# Exploring substitutions in a minibinder against a DUF3127 protein

The target is a DUF3127 domain-containing protein, or possibly one domain of it. Its binding site is a surface of β-strands and adjoining loops, met here by a 63-residue helical minibinder.

Target sequence: MKGTIVAQITQIAETQKIGENNFRVREFLLKTVEEYPNFYKAQVTGEKTDILEDFKPGDVVKMKCNLKGREYQNKELQYDVFMSLNVWTIEHNH

Starting binder: MSVEEKFDLFLNYLRQGRGDEARRAKASIERDMFRAVRRGEASDYESFIYEILMILEDELEKQ

Folding the sequences together gives this model.
């Protein structure tokens, strides 16, 4: 699912590196600006992790996102889903 | 091979434009993860790697 989210950044994690390739991932937390806010965890990967250097907690941002999901069966043979919210563009929402 | 080591192979193949080999590495990670979650044995780190692998599927489609 692709969409646009406007939200306030509440936390930006340190960049994580995966494996010998040092593949970069940076997670951040979001709170929507509405009467009953929603909360999201999102990430940027690769070179886009450097873009988050221009942002800080408290900033209101506009983001183009891709919500990915993958179904699996758990140990109780119930279906569940891995979900990931990937942000491919982020800008200050002035 | 661990999930992390297979993820490194996936990235190497992807960057080399070796799409079929990258797809096989991805499938191998998926088999490990599906087995691990069915057994209740998936670590948080392995699950995190798989979530990132799902994001990188779009890059694989460009191969």
């Amino acid at each position: 699912m692709k969409g646009t989210i406007v939200a306030q950044i509440t936390q930006i994690a340190e960049t994580q590196k995966i494996g010998e390739n040092n593949f970069r991932v940076r997670e951040f937390l979001l709170k929507t600006v509405e009467e009953y806010p929603n909360f999201y965890k999102a990430q940027v990967t690769g070179e886009k992790t450097d873009i988050l250097e221009d942002f800080k907690p408290g900033d209101v941002v506009k983001m183009k996102c891709n919500l990915k999901g993958r179904e699996y069966q758990n140990k109780e043979l119930q279906y569940d889903v891995f979900m990931s919210l990937n942000v491919w563009t982020i800008e200050h929402n002035h | 091979m661990s999930v992390e080591e297979k993820f490194d192979l996936f990235l190497n193949y992807l960057r080399q434009g070796r799409g079929d080999e990258a797809r096989r590495a991805k499938a191998s990670i998926e088999r490990d993860m599906f087995r691990a979650v069915r057994r209740g044995e998936a670590s948080d780190y392995e699950s995190f790697i798989y979530e990132i692998l799902m994001i990188l599927e779009d890059e694989l489609e460009k191969q």

The site includes a hydrophobic patch formed by Ile18, Phe23 and Val25, beside a loop running from Gly19 to Asn21. Another part combines the target's basic Lys68 and Arg70 with its aromatic Tyr72 and Phe82. Binder helix 1 lies against the loop and patch, helix 2 meets the basic and aromatic region, and helix 3 spans both areas.

Each candidate is made from the best design so far, the incumbent, and compared with it. All structures and outcomes come from computation, not from experiment.

## F48K and I52Y

In binder helix 3, Phe48 rests against target Gln16, Ile18 and Val25, while Ile52 contacts target Phe23 and Val25. Replacing them with lysine and tyrosine gives a predicted regression from the incumbent.

Tyr52 covers the hydrophobic patch. Lys48 forms a salt bridge with target Glu27 but sits near the like charge of target Lys41. The new ion pair probably fails to repay the lost aromatic packing.

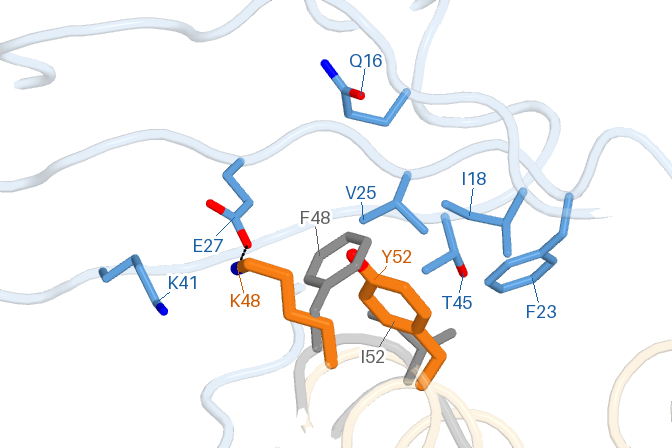
F48K and I52Y near target Ile18, Phe23, Val25, Glu27 and Lys41, with old side chains gray, new ones orange and target residues blue. Dashes in these pictures mark polar contacts in a single prediction; the discussion ignores those that don't recur across predictions.

## N12R and L56K

Binder Asn12 hydrogen-bonds to target Asn21, and binder Leu56 touches target Phe23. Modelled with both positions positively charged, the candidate seems a far weaker binder.

No reliable binding arrangement emerges. Burying lysine beside an aromatic ring may be costly, although either substitution could be responsible.

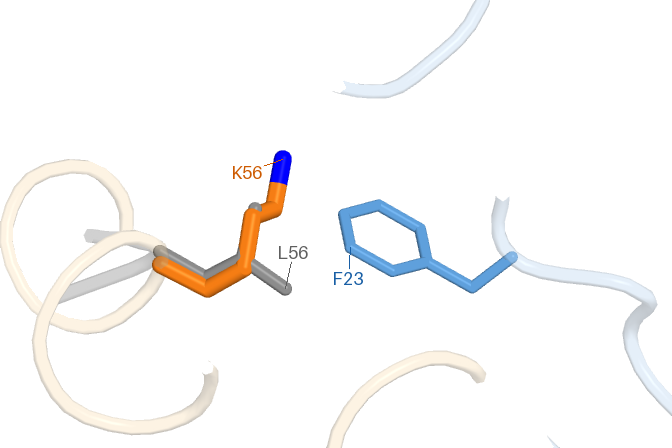
L56K beside target Phe23.

## L11P and F48K

This candidate pairs lysine at binder position 48 with proline in place of Leu11, which contacts target Asn21 and Phe23. Set against the incumbent, its predicted binding is far inferior.

Its placement on the target is uncertain. Proline lacks a backbone amide hydrogen and may distort helix 1, compounding the loss of Phe48.

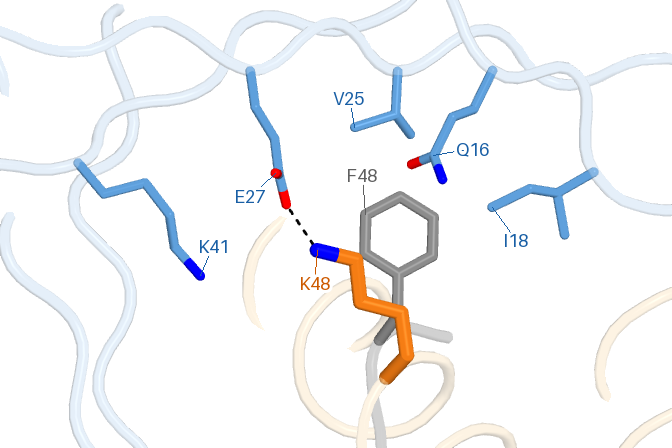
F48K among target Gln16, Ile18, Val25, Glu27 and Lys41.

## R15E and M54S

Binder Arg15 hydrogen-bonds to target Asn21, while Met54 in helix 3 lies across target Lys68, Gly69, Arg70 and Phe82. With glutamate and serine in their places, the candidate is computed to bind much more weakly.

The complex cannot be modelled with confidence. Reversing a charge and shortening a nonpolar side chain plausibly loosen two areas at once.

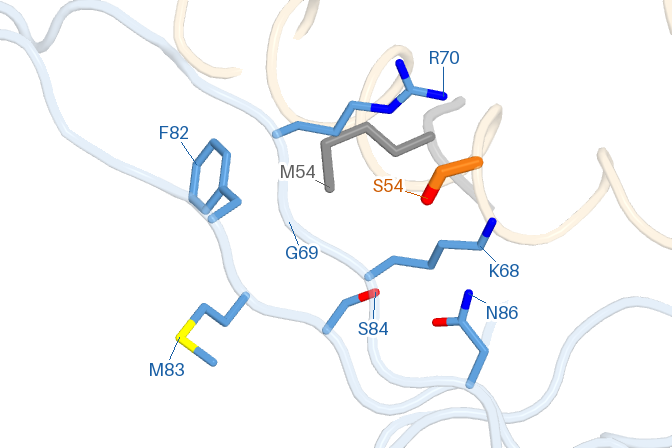
M54S near target Lys68, Gly69, Arg70 and Phe82.

## F34M and I55V

Phe34 in binder helix 2 meets target Arg70 and Tyr72, and Ile55 in helix 3 meets target Gln43, Ser84 and Asn86. Substituting methionine and valine is expected to improve binding.

Met34 retains target Tyr72, and Val55 retains target Asn86. Less bulky side chains may fit more comfortably, but the reduced contacts do not themselves explain the gain. Both substitutions carry forward into the new incumbent.

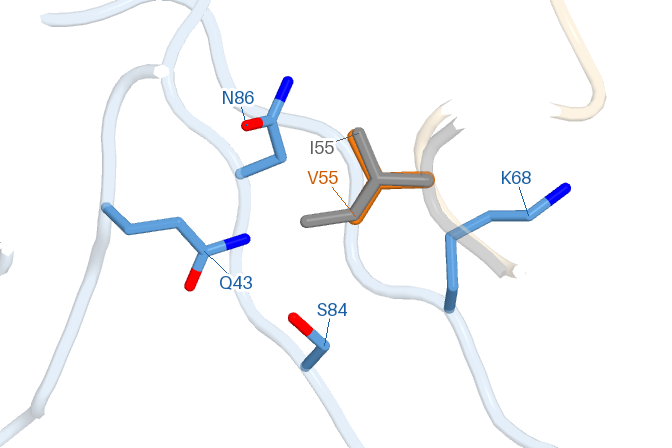
I55V among target Gln43, Lys68, Ser84 and Asn86.

## F48N and Y50E

Asparagine replaces binder Phe48 over the hydrophobic patch. Glutamate replaces binder Tyr50, which lies against target Arg70 and Phe82 and hydrogen-bonds to that arginine. Predicted affinity declines steeply.

Glutamate might seem a natural partner for arginine, yet no dependable complex results. Losing two aromatic surfaces probably outweighs any charge attraction.

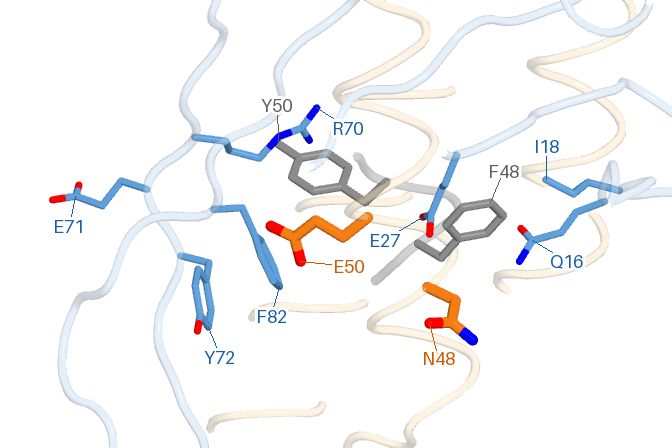
F48N and Y50E with target Gln16, Ile18, Arg70 and Phe82.

## E4R and L11A

In binder helix 1, Glu4 touches target Gly19, and Leu11 sits against target Asn21 and Phe23. Changing them to arginine and alanine produces a large predicted regression.

The binder's position is unresolved. Alanine may be too short to replace leucine's packing, though the charge reversal could also contribute.

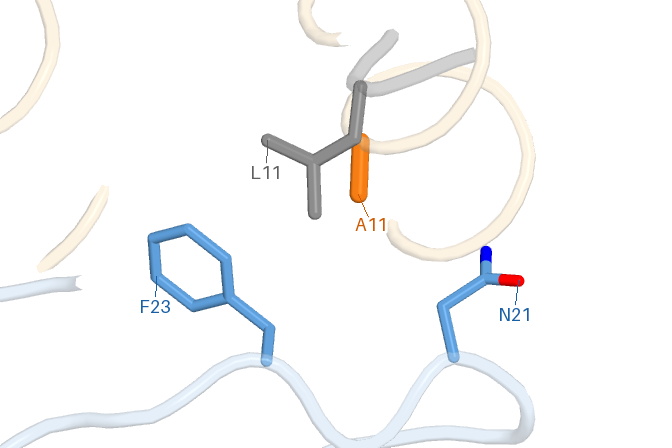
L11A beside target Asn21 and Phe23.

## R38I and E57Q

Binder Arg38 contacts target Gln73 and shares a backbone hydrogen bond with target Lys75. Binder Glu57 forms a salt bridge with target Arg70. With both charges removed, the modelled candidate appears to be a much weaker binder.

Ile38 only grazes target Gln73 and Leu77, and Gln57 scarcely reaches target Lys68 and Arg70. The lost polar interactions are a likely cause.

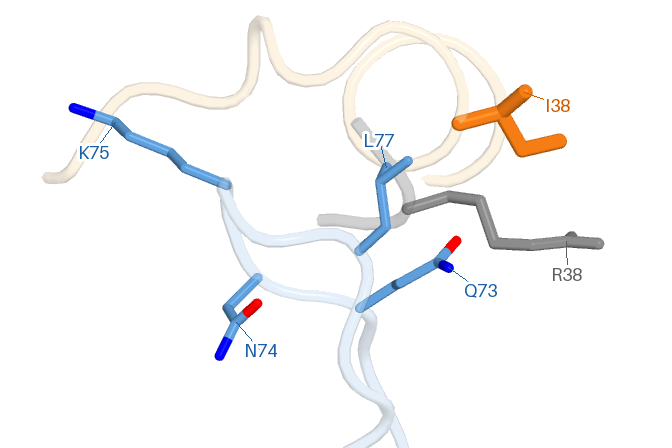
R38I near target Gln73, Asn74, Lys75 and Leu77.

## E4P and M54F

Proline replaces binder Glu4 beside target Gly19. Phenylalanine replaces binder Met54, which contacts target Arg70 and Phe82 in the incumbent. In comparison, computed binding is greatly inferior.

Pro4 makes no lasting contact, and helix 1 loses hydrogen bonds to target Asn21. Phe54 reaches target Lys68, Gly69, Arg70 and Ser84, but not Phe82. A looser hold on the loop and an awkwardly rigid ring may both matter.

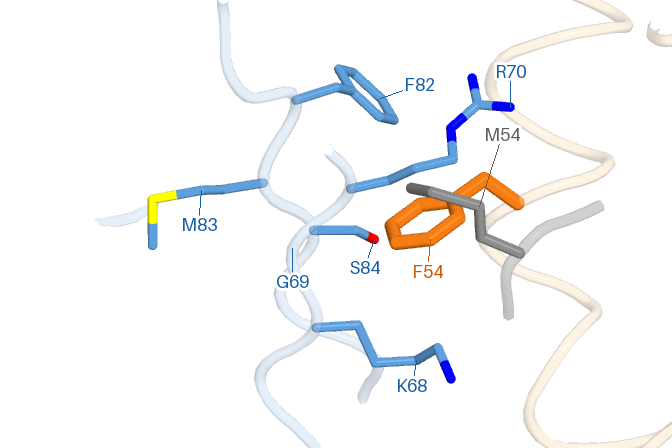
M54F among target Lys68, Gly69, Arg70, Phe82 and Ser84.

## L11T and L56S

Binder Leu11 and Leu56 both lean on target Phe23, and the former also touches target Asn21. With small polar replacements, the candidate is predicted to bind far more weakly.

Both new residues still touch the ring, and Thr11 hydrogen-bonds to target Asn21. However, the binder shifts and gives up contacts with target Gly19, suggesting that the leucines' bulk helps position it.

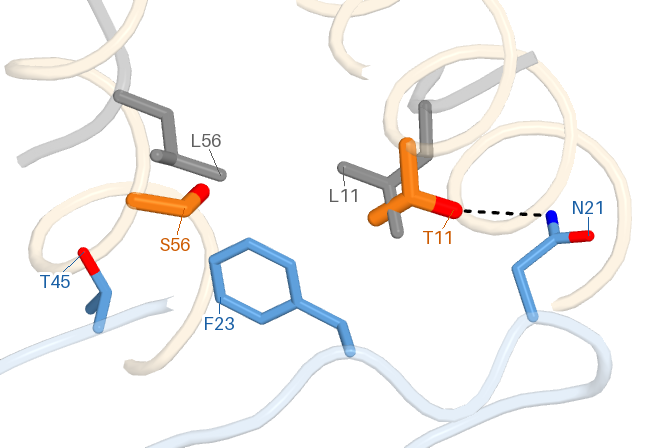
L11T and L56S with target Asn21, Phe23 and Thr45.

## V37S and E59P

Binder Val37 nestles against target Tyr72 and Phe82, whereas binder Glu59 has no consistent target partner. Substituting serine and proline is expected to weaken binding.

Ser37 keeps target Tyr72 and hydrogen-bonds to the backbone of target Gln73. Pro59 stays out of contact, but neighbouring Asp58 loses its bonds to target Asn66 and Lys68, perhaps because proline disturbs helix 3.

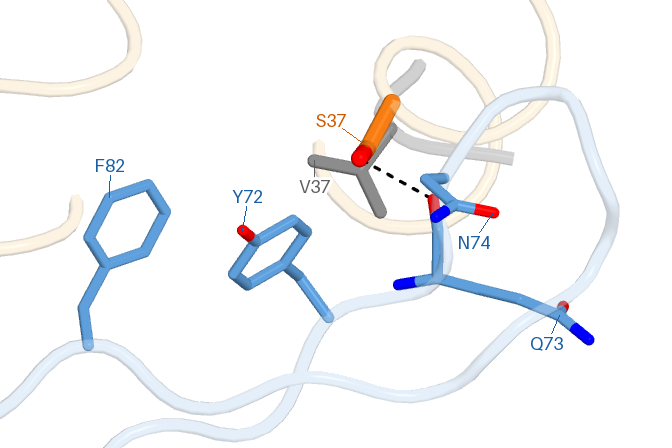
V37S near target Tyr72, Gln73, Asn74 and Phe82.

## I49L and Y50F

Binder Ile49, which touches target Ile18, becomes its isomer leucine. Binder Tyr50, hydrogen-bonded to target Arg70, loses its hydroxyl. Computed affinity falls far below the incumbent's.

Both positions keep their packing partners, but the hydrogen bond disappears, as do some helix 1 contacts. The hydroxyl, the side-chain branching or both may help seat the binder, so even conservative substitutions can be costly.

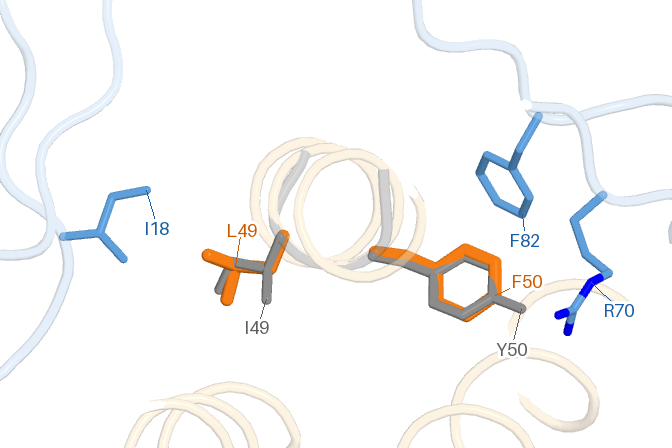
I49L and Y50F with target Ile18, Arg70 and Phe82.

## F48R and Y50W

Arginine replaces binder Phe48 at the hydrophobic patch, and tryptophan replaces binder Tyr50 beside target Arg70 and Phe82. The prediction is a regression from the incumbent.

Arg48 bonds to target Gln16 and Glu27 but leaves target Ile18 and Val25. Trp50 meets target Tyr72 and Phe82 but loses Arg70. The new interactions are apparently worth less than those they displace.

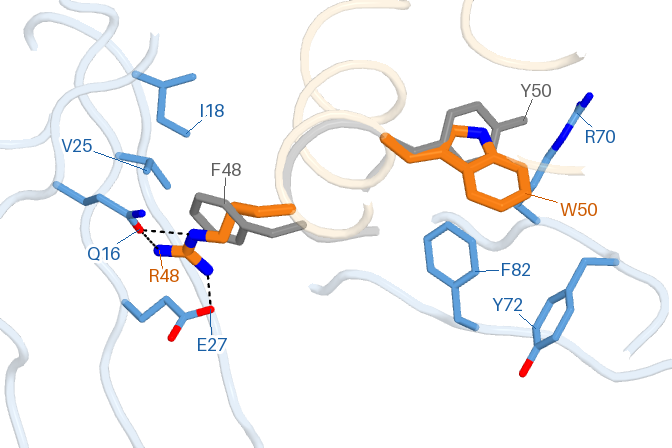
F48R and Y50W among target Gln16, Ile18, Glu27, Arg70, Tyr72 and Phe82.

## I49V and I52M

Binder Ile49 contacts target Ile18, while binder Ile52 fits among target Phe23, Val25, Gln43 and Thr45. Modelled with valine and methionine, the candidate seems a much poorer binder.

There is no trustworthy structure from which to read contacts. Both replacements are nonpolar, which suggests that shape matters here as well as hydrophobicity.

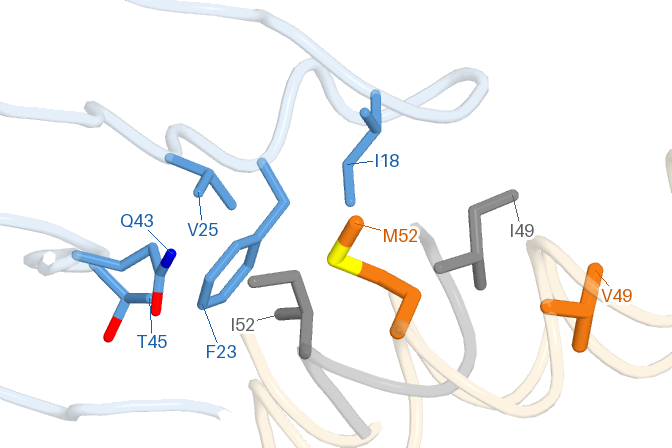
I49V and I52M with target Ile18, Phe23, Val25, Gln43 and Thr45.

## K26G and Y45L

Binder Lys26 has no stable target contact in the incumbent, and binder Tyr45 only brushes target Lys17, Ile18 and Gly19. With glycine and leucine there, predicted binding proves far inferior.

Neither new residue engages the target, and the contacts do not explain so large a loss. Glycine may destabilize helix 2.

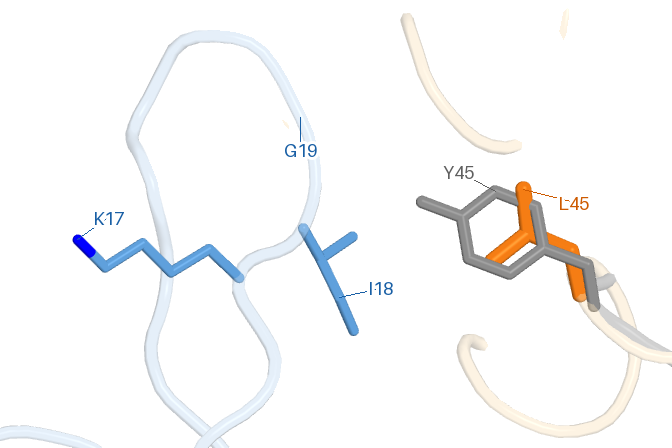
Y45L with target Lys17, Ile18 and Gly19.

## M34E and M54T

Binder Met34 rests on target Tyr72, and binder Met54 on target Arg70 and Phe82. The candidate carrying glutamate and threonine is computed to bind more weakly than the incumbent.

Thr54 retains its neighbours and hydrogen-bonds to target Arg70. However, Glu34 makes no steady contact, and binder Val37 also loses target Tyr72. Uncovering that ring may outweigh the added bond.

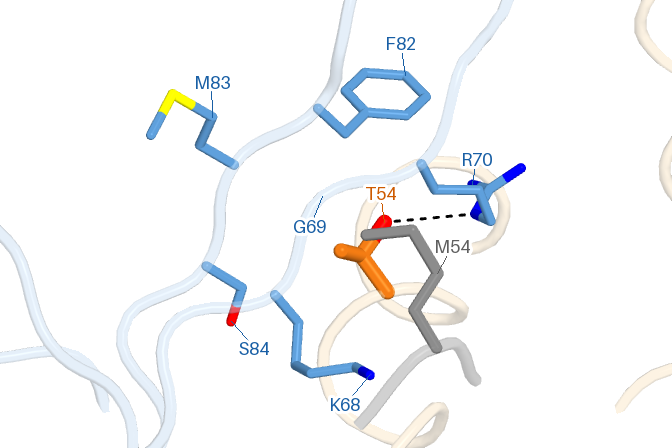
M54T near target Lys68, Gly69, Arg70, Phe82 and Ser84.

## D8E and L56D

Binder Asp8 lies against target Gly19 and Glu20 and hydrogen-bonds to the loop at Glu20 and Asn21. Lengthening it to glutamate, while replacing binder Leu56 with aspartate beside target Phe23, is expected to weaken binding severely.

No convincing bound arrangement is found. The longer side chain may misalign the hydrogen bonds, and a carboxylate probably suits the hydrophobic patch poorly.

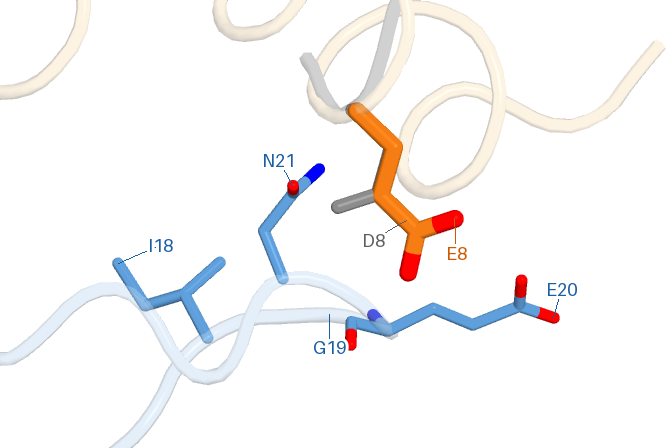
D8E, laid onto the incumbent's pose, beside target Ile18, Gly19, Glu20 and Asn21.

## Y45R and E51K

In binder helix 3, Tyr45 skims target Lys17, Ile18 and Gly19, and Glu51 has only glancing contact with target Phe82, Met83 and Ser84. With arginine and lysine substituted, predicted affinity improves over the incumbent's.

Arg45 hydrogen-bonds to the backbone of target Lys17, and Lys51 lies against target Phe82. Binder Glu4 and Ile52 also gain contact with target Ile18. Long, flexible side chains probably make these marginal positions useful, although their separate contributions are unknown. Both substitutions are kept.

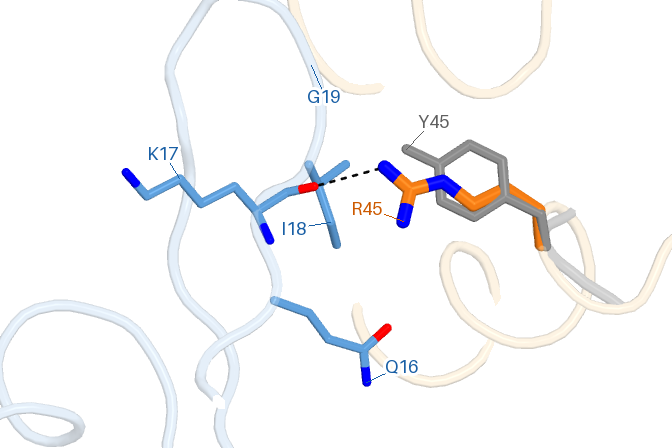
Y45R near target Gln16, Lys17, Ile18 and Gly19.

## The design with F34M, Y45R, E51K and I55V

The best design overall combines these four substitutions. It is predicted to bind far better than the starting binder, and its interface is modelled with confidence.

Final binder: MSVEEKFDLFLNYLRQGRGDEARRAKASIERDMMRAVRRGEASDRESFIYKILMVLEDELEKQ

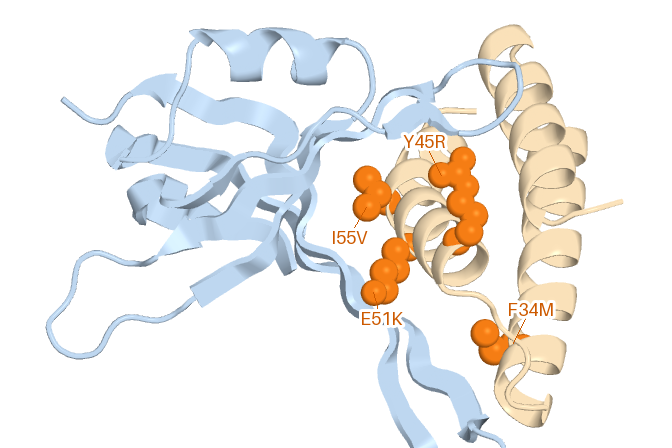
The final complex, with the target pale blue, the binder pale orange and the F34M, Y45R, E51K and I55V side chains as orange spheres.

## What this target wants from a binder

Because substitutions come in pairs, preferences at single positions remain inferences. The predictions favor well-fitted nonpolar side chains over target Ile18, Phe23 and Val25, supplied by binder Phe7, Leu11, Phe48, Ile49, Ile52 and Leu56. The adjacent loop suits hydrogen-bonding partners, with binder Asp8, Asn12 and Arg15 converging on target Asn21.

Around target Tyr72 and Phe82, they favor the moderate nonpolar bulk of binder Met34, Val37 and Met54, together with binder Tyr50, which also hydrogen-bonds to target Arg70. The binder's acidic Glu30, Glu57 and Asp58 complement target Lys68 and Arg70. Long, basic side chains suit binder positions 38, 45 and 51, and a compact valine suits position 55.

The predictions disfavor charged or small polar residues over the hydrophobic patch, even when they add a salt bridge or hydrogen bond. They also argue against reshaping binder Ile49 and Ile52, replacing binder Tyr50, or introducing proline or glycine into the helices.